# Side-chain recognition between a minibinder and UPF0146 protein MOIL_01034

The target was UPF0146 protein MOIL_01034, from Euryarchaeota.

Target sequence: MFRFNNLAEYIIKNYSGMVVEIGVGYNFYVGKALYEKMQYFATDIKEIKNPPFNMVIDDVFDPDLPLYEGAKLLLSINPPEEIQPAICELGRTVSSSVIIKPLNDETIDFKRYYKEVSIINYKKSHFYELKSPR

Starting binder sequence: MRRVPATVVKRGNTITFTFPENVPEDILLENAMFLVRLLRFFAEGIKYEVRLKDGRRYRLIVKDGRGRLEELEN

Here is the predicted structure of the unmutated complex.
Amino acid sequence: MFRFNNLAEYIIKNYSGMVVEIGVGYNFYVGKALYEKMQYFATDIKEIKNPPFNMVIDDVFDPDLPLYEGAKLLLSINPPEEIQPAICELGRTVSSSVIIKPLNDETIDFKRYYKEVSIINYKKSHFYELKSPR
Amino acid sequence: MRRVPATVVKRGNTITFTFPENVPEDILLENAMFLVRLLRFFAEGIKYEVRLKDGRRYRLIVKDGRGRLEELEN
């Protein structure tokens, strides 16, 4: 319950600009908090029925790069380990920071992709923040 | 602005915005233009199609940062 609200609060406080949530599926909690407060849209490879915010059908393994250019943050909640490298490569390609909130702390080695990797515990919300260089 | 979410699909040079409810044309135009600006789809040769729940379709014509809707015939 509070872990998603606090993650959204962290994002609102620490980022200004475009946020893209990758692989949103049916987990709408963070997007619902963000979409009226900042520039936000979500992506998924599957069409999602009745999403409460704008979304684009896109494949993180073959992304339409113009969608992400200018993003300040790429966000992914509970991404399977198999897609995490693609998310990180996309972030590097468009010079965006990345937040990954993993399920059961199942993560790849983020330091292979970003030099600045932080484990954040914000009001009991636990996630990884991969910061783009200035 | 009354925000109405849409699903966006790009196929080739055509971008389709699908809205899950029927709204007046002025609200539709506002939301379609918001999507164009949000997603920054201004590449040369891009065609915009807007679809409503009831099957109506429009072409969104964008020029000099302004938009208008032209209803398409089936």

Every structure and effect on binding described here was computed, and should be read as a plausible estimate rather than a measurement.

## Round 1: Pro5Val

Binder Pro5, in the loop before the first strand, rested against target Pro52 and Phe53 and was replaced by valine. The Pro5Val form was predicted to perform on a par with its parent, the starting design, which was retained. Valine kept both contacts and added target Asn54, suggesting that either small nonpolar residue could cover this patch.

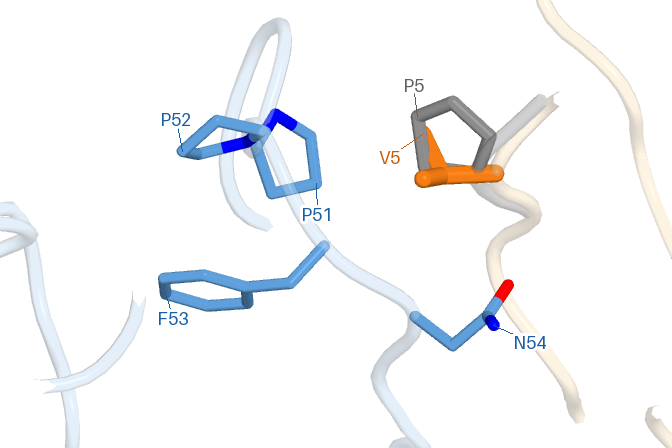
Pro5Val, with the old side chain in gray, the new one in orange, and target Pro51, Pro52, Phe53 and Asn54 in blue. Here and below, any dashes link polar atoms that lie close in one sampled model; the description keeps to bonds found in a majority of the models.

## Round 2: Thr7Lys, Lys10Arg and Arg40Leu

In the binder's first strand, Thr7 lay against target Ile57 and Lys10 formed a salt bridge with target Asp64, while loop residue Arg40 only grazed target Met18, Pro66, Glu69 and Gly70. The computed effect of Thr7Lys, Lys10Arg and Arg40Leu together was strongly unfavorable for binding, and the set was discarded. The variant could not be placed reliably on the target, so no contact explained the loss, and no single substitution could be blamed.

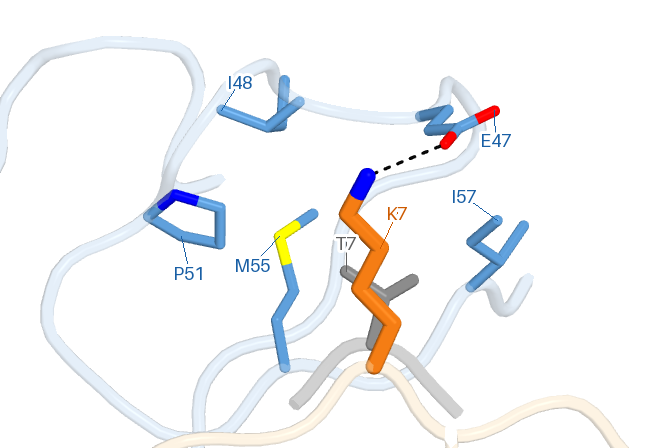
Thr7Lys beside target Glu47, Ile48, Pro51, Met55 and Ile57.

## Round 3: Leu38Val

Leu38, in the binder's first helix, packed against target Gln39 and Phe41. In this binder, Leu38Val was predicted to reduce binding sharply, and leucine stayed. Valine still touched Phe41 but no longer reached Gln39, and new packing of binder Arg3 against target Tyr35 did not compensate. Valine is one carbon shorter and branches close to the backbone, so it probably offered both less reach and a poorer fit to the helix.

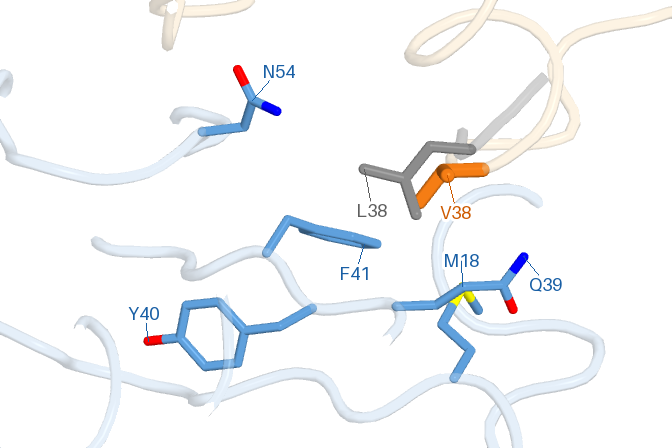
Leu38Val with target Met18, Gln39, Tyr40, Phe41 and Asn54.

## Round 4: Leu38Tyr

The same binder leucine, lying on target Gln39 and Phe41, was changed to tyrosine. Leu38Tyr underperformed the parent in predicted binding and was not kept. Tyrosine preserved both contacts and added a hydrogen bond to the backbone of target Tyr40, while binder Arg3 again settled against target Tyr35. The contacts alone did not explain the decline, although the new bond may not have repaid the cost of accommodating a rigid ring and stripping water from its hydroxyl group.

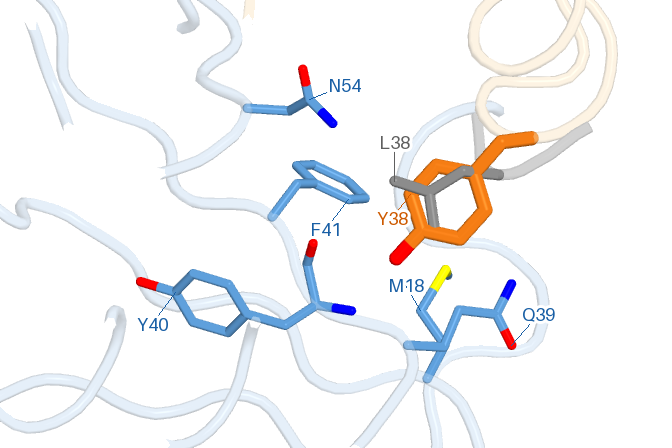
Leu38Tyr with target Met18, Gln39, Tyr40, Phe41 and Asn54.

## Round 5: Val8Tyr

Binder Val8 paired the first strand with a target strand through backbone hydrogen bonds to Met55 and Ile57, and its side chain met target Val56. Next to the parent, the Val8Tyr variant was expected to bind far worse, and it was rejected. No dependable bound arrangement emerged. Paired strands leave their side chains little freedom, so a large ring in valine's place may have been incompatible with the pairing.

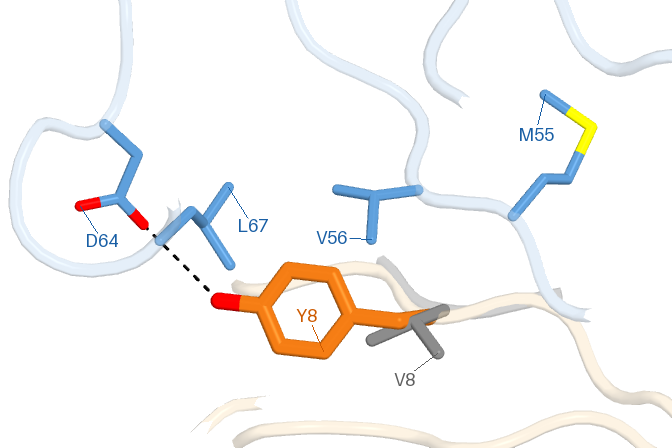
Val8Tyr near target Met55, Val56, Asp64 and Leu67.

## Round 6: Thr7Val

Thr7, in the same binder strand, packed only against target Ile57. When the Thr7Val variant was compared with the parent, its modelled binding was judged better, and it became the new parent.

Valine kept Ile57 and also engaged target Glu47 and Pro51. Threonine and valine have nearly the same shape, so exchanging a hydroxyl for a methyl group probably suited a largely nonpolar surface without demanding more room. Elsewhere, binder Lys53 gained a hydrogen bond to target Asn50, and binder Arg3 packed against target Tyr35, as it had in two rejected variants.

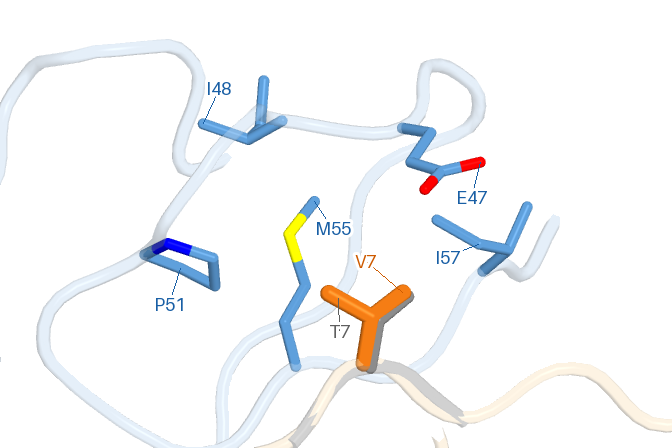
Thr7Val beside target Glu47, Ile48, Pro51, Met55 and Ile57.

## Round 7: Arg3Lys

Arg3, in the binder's N-terminal loop, leaned on target Tyr35 and hydrogen-bonded to its backbone. Against the target, the Arg3Lys form was predicted to perform better than the parent, and it was carried forward along with Val7. Lysine made the same two interactions, while binder Arg40 gained a hydrogen bond to the backbone of target Glu69. The compact ammonium group may have fitted more easily than arginine's broad guanidinium, but the local contacts gave no clear reason.

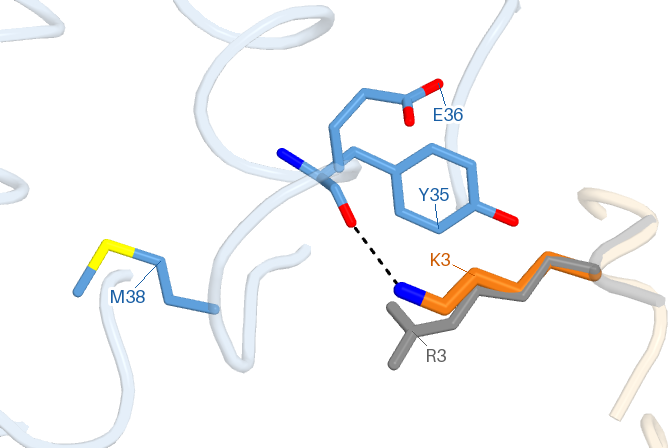
Arg3Lys near target Tyr35, Glu36 and Met38.

## Round 8: Leu38Met

In the new parent, binder Leu38 touched target Met18 as well as Gln39 and Phe41. The computed effect of Leu38Met was neutral for binding, so leucine remained. Methionine held Gln39 and Phe41 but lost Met18. Set beside valine and tyrosine, this result suggested that the site preferred an aliphatic side chain with at least leucine's reach.

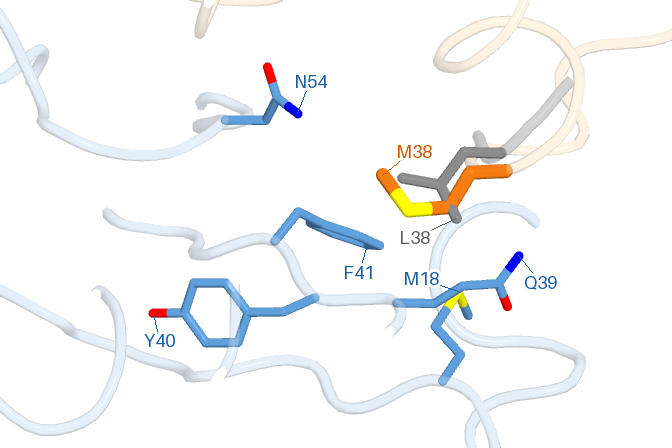
Leu38Met with target Met18, Gln39, Tyr40, Phe41 and Asn54.

## Round 9: Ala6Leu

Ala6, in the binder's first strand, used its backbone to hydrogen-bond with target Asn54 and the backbone of target Met55. Ala6Leu reduced predicted binding and was dropped. Both bonds survived, and binder Pro5 gained contact with target Tyr35, so the contacts left the loss unexplained. The larger side chain found no packing partner on the target and may simply have added awkward bulk.

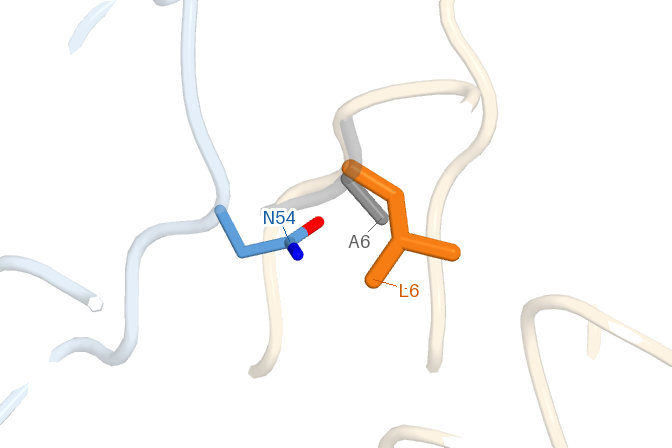
Ala6Leu beside target Asn54.

## Round 10: Lys3Ile, Val7Thr and Leu38Met

Binder Lys3 engaged target Tyr35, binder Val7 touched target Glu47, Pro51 and Ile57, and binder Leu38 covered target Met18, Gln39 and Phe41. The set Lys3Ile, Val7Thr and Leu38Met fell far short of the parent in modelled binding and was rejected.

Isoleucine lost the hydrogen bond and merely brushed Tyr35, threonine kept only Ile57, and methionine gave up Met18. Because Leu38Met alone had been neutral and Val7Thr reversed an earlier gain, positions 3 and 7 were the likelier causes, although their shares could not be separated.

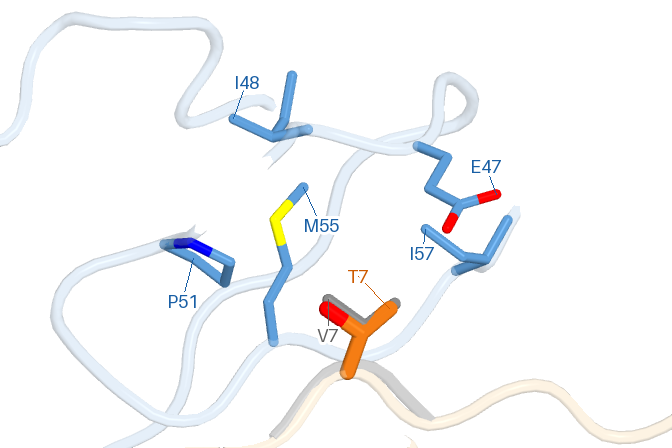
Val7Thr beside target Glu47, Ile48, Pro51, Met55 and Ile57.

## Round 11: Lys3Glu

Binder Lys3, which lay against target Tyr35 and bonded to its backbone, was replaced by glutamate. Next to the parent, the Lys3Glu variant was expected to bind worse, and lysine was retained. Glutamate made only glancing contact with Tyr35. Its shorter side chain ends in a carboxylate, which cannot donate a hydrogen bond to a backbone carbonyl and may also have been repelled by nearby target Glu36.

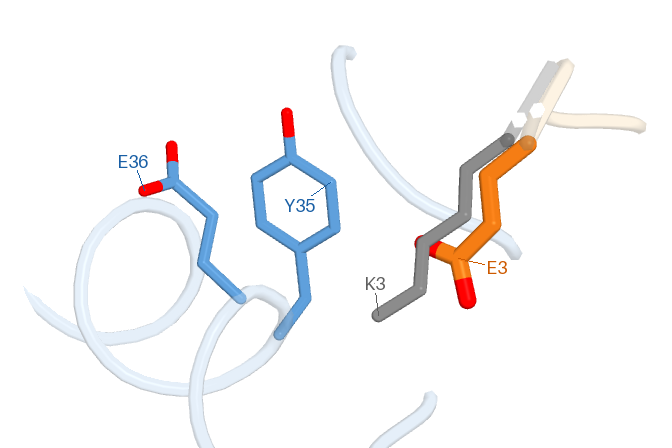
Lys3Glu near target Tyr35 and Glu36.

## Round 12: Arg40Gly

Arg40, in the loop after the binder's first helix, hydrogen-bonded to the backbone of target Glu69. The Arg40Gly variant was judged equivalent in predicted binding, and the parent stood. Glycine made no lasting contact with the target. The arginine's bond therefore seemed to contribute little, as is common when a flexible side chain competes with water for its partner.

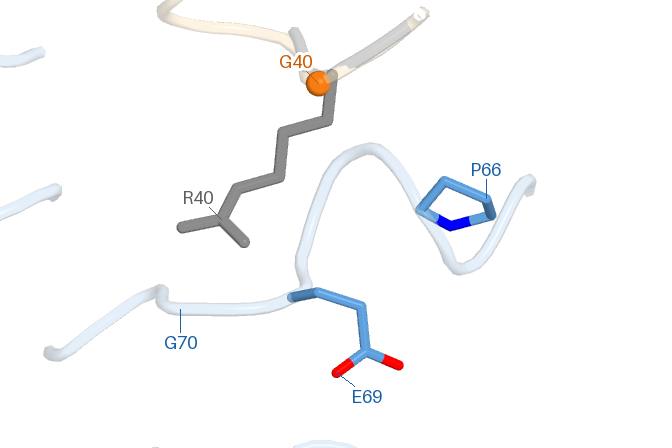
Arg40Gly near target Pro66, Glu69 and Gly70.

## Round 13: Ala6Val

Binder Ala6, bonded through its backbone to target Asn54 and Met55, was changed to valine. The Ala6Val form was predicted to perform about as well as the parent, which kept its alanine. Both hydrogen bonds persisted, although binder Leu38 lost its packing against target Phe41. Valine is smaller than leucine and well suited to strands, which may explain why it was tolerated where leucine was not.

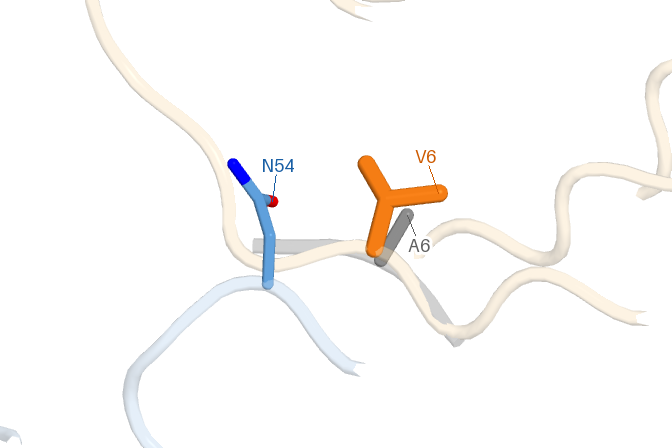
Ala6Val beside target Asn54.

## Round 14: Leu35Ile

Leu35, in the binder's first helix, rested on target Asn54. The modelled effect of Leu35Ile was unfavorable for binding, and the substitution was not adopted. Isoleucine still touched Asn54, and binder Pro5 now did so too, so no lost contact accounted for the result. Moving the branch point closer to the backbone may have strained the helix or its packing within the binder.

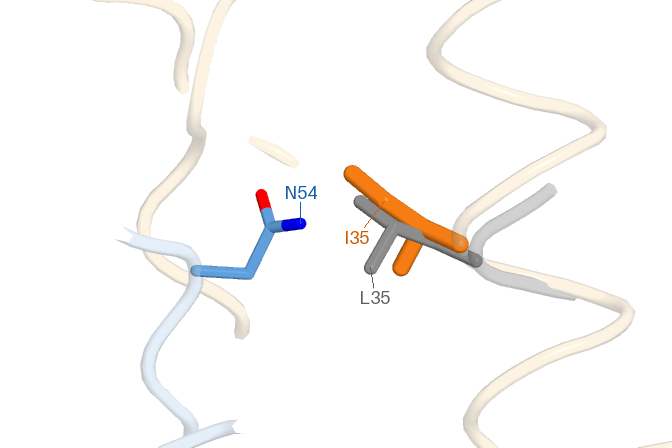
Leu35Ile beside target Asn54.

## Round 15: Lys3Leu, Pro5Val and Leu35Phe

In the parent, Lys3 bonded to target Tyr35, Pro5 lay on target Pro52 and Phe53, and Leu35 met target Asn54. Together, Lys3Leu, Pro5Val and Leu35Phe were predicted to reduce binding severely, and all were discarded. The bound arrangement was too uncertain to reveal contacts. Pro5Val had been harmless in an earlier parent, so the lost donor at position 3 and the added bulk at position 35 were plausible causes, but neither was tested alone.

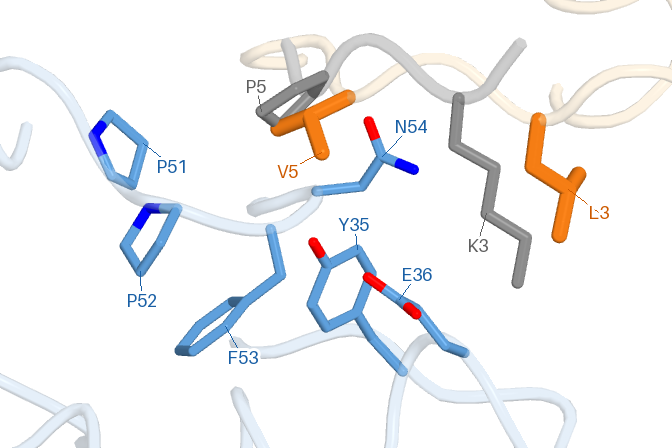
Pro5Val and Lys3Leu with target Tyr35, Glu36, Pro51, Pro52, Phe53 and Asn54.

## Round 16: Leu38Asp

Binder Leu38, seated against target Met18, Gln39 and Phe41, was replaced by aspartate. Leu38Asp trailed the parent by a wide margin in computed binding and was rejected. Aspartate touched Gln39 and hydrogen-bonded to it, but lost both Met18 and Phe41. A short, charged side chain probably left this nonpolar patch poorly covered, and, as with tyrosine, an extra hydrogen bond did not make up the difference.

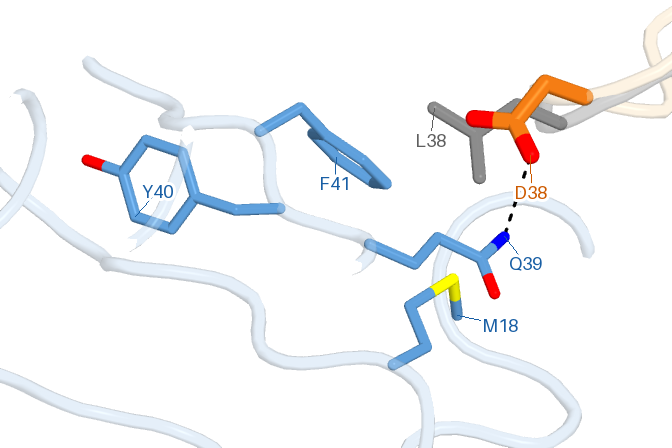
Leu38Asp with target Met18, Gln39, Tyr40 and Phe41.

## Round 17: Pro20Ser, Ala32Leu and Phe34Tyr

Binder Pro20, in a loop, and Ala32, in the first helix, had no persistent target contact, while Phe34 of that helix skimmed target Asn54. Next to the parent, the variant carrying Pro20Ser, Ala32Leu and Phe34Tyr was predicted to bind better, and all three substitutions were kept.

Serine packed against target Asn50, leucine remained without a steady target partner, and tyrosine lightly touched target Gln39, Tyr40 and Asn54. Binder Pro5 also gained contact with target Tyr35. The benefit may have come from polar groups at the rim of the interface or from firmer packing within the binder, but no single substitution could be credited.

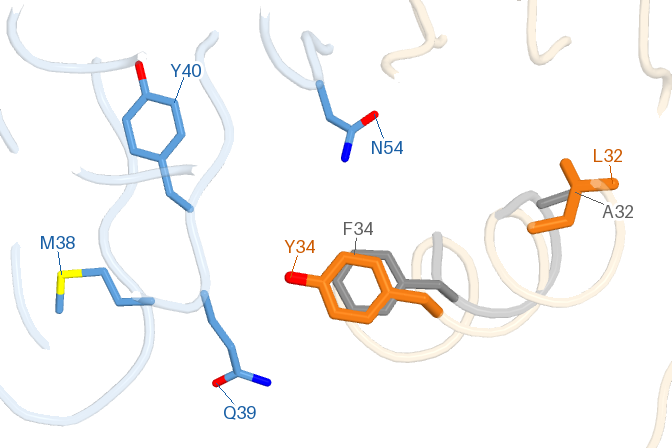
Phe34Tyr and Ala32Leu with target Met38, Gln39, Tyr40 and Asn54.

## The resulting design

The best design came from round 17 and carried Arg3Lys, Thr7Val, Pro20Ser, Ala32Leu and Phe34Tyr. It was predicted to bind far better than the starting design, and its interface was modelled with confidence.

Final binder sequence: MRKVPAVVVKRGNTITFTFSENVPEDILLENLMYLVRLLRFFAEGIKYEVRLKDGRRYRLIVKDGRGRLEELEN

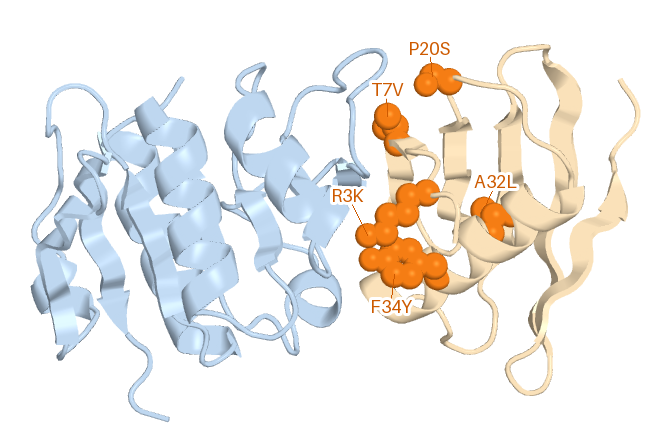
The whole final complex, with the target in pale blue, the binder in pale orange, and side chains that differ from the start as orange spheres.

## What the target asked of a binder

The predictions favored a binder strand paired with target Met55 to Ile57 through the backbones of binder residues 6 and 8. Compact nonpolar side chains suited this strand: alanine or valine at position 6, valine rather than threonine at 7, and valine at 8. Binder Val9 on target Ile57 and the salt bridge from binder Lys10 to target Asp64 extended the contact, although neither was tested alone. Ahead of the strand, lysine served best among the residues tried at position 3, reaching the backbone of target Tyr35, and position 5 accepted proline or valine.

On the binder's helix, the predictions favored leucine at position 35 and leucine or methionine at 38, facing target Gln39 and Phe41. Binder Leu39 and Phe41, never varied, continued this nonpolar surface to target Leu67. The side chain of binder Arg40 appeared dispensable, and Ser20, Leu32 and Tyr34 were supported only as a group.

The changes to avoid, by these predictions, were bulky residues at binder positions 6 and 8, an acid at 3, isoleucine at 35, and a short, acidic or aromatic residue at 38. On this target, side-chain shape and polarity seemed a better guide than the addition of a hydrogen bond.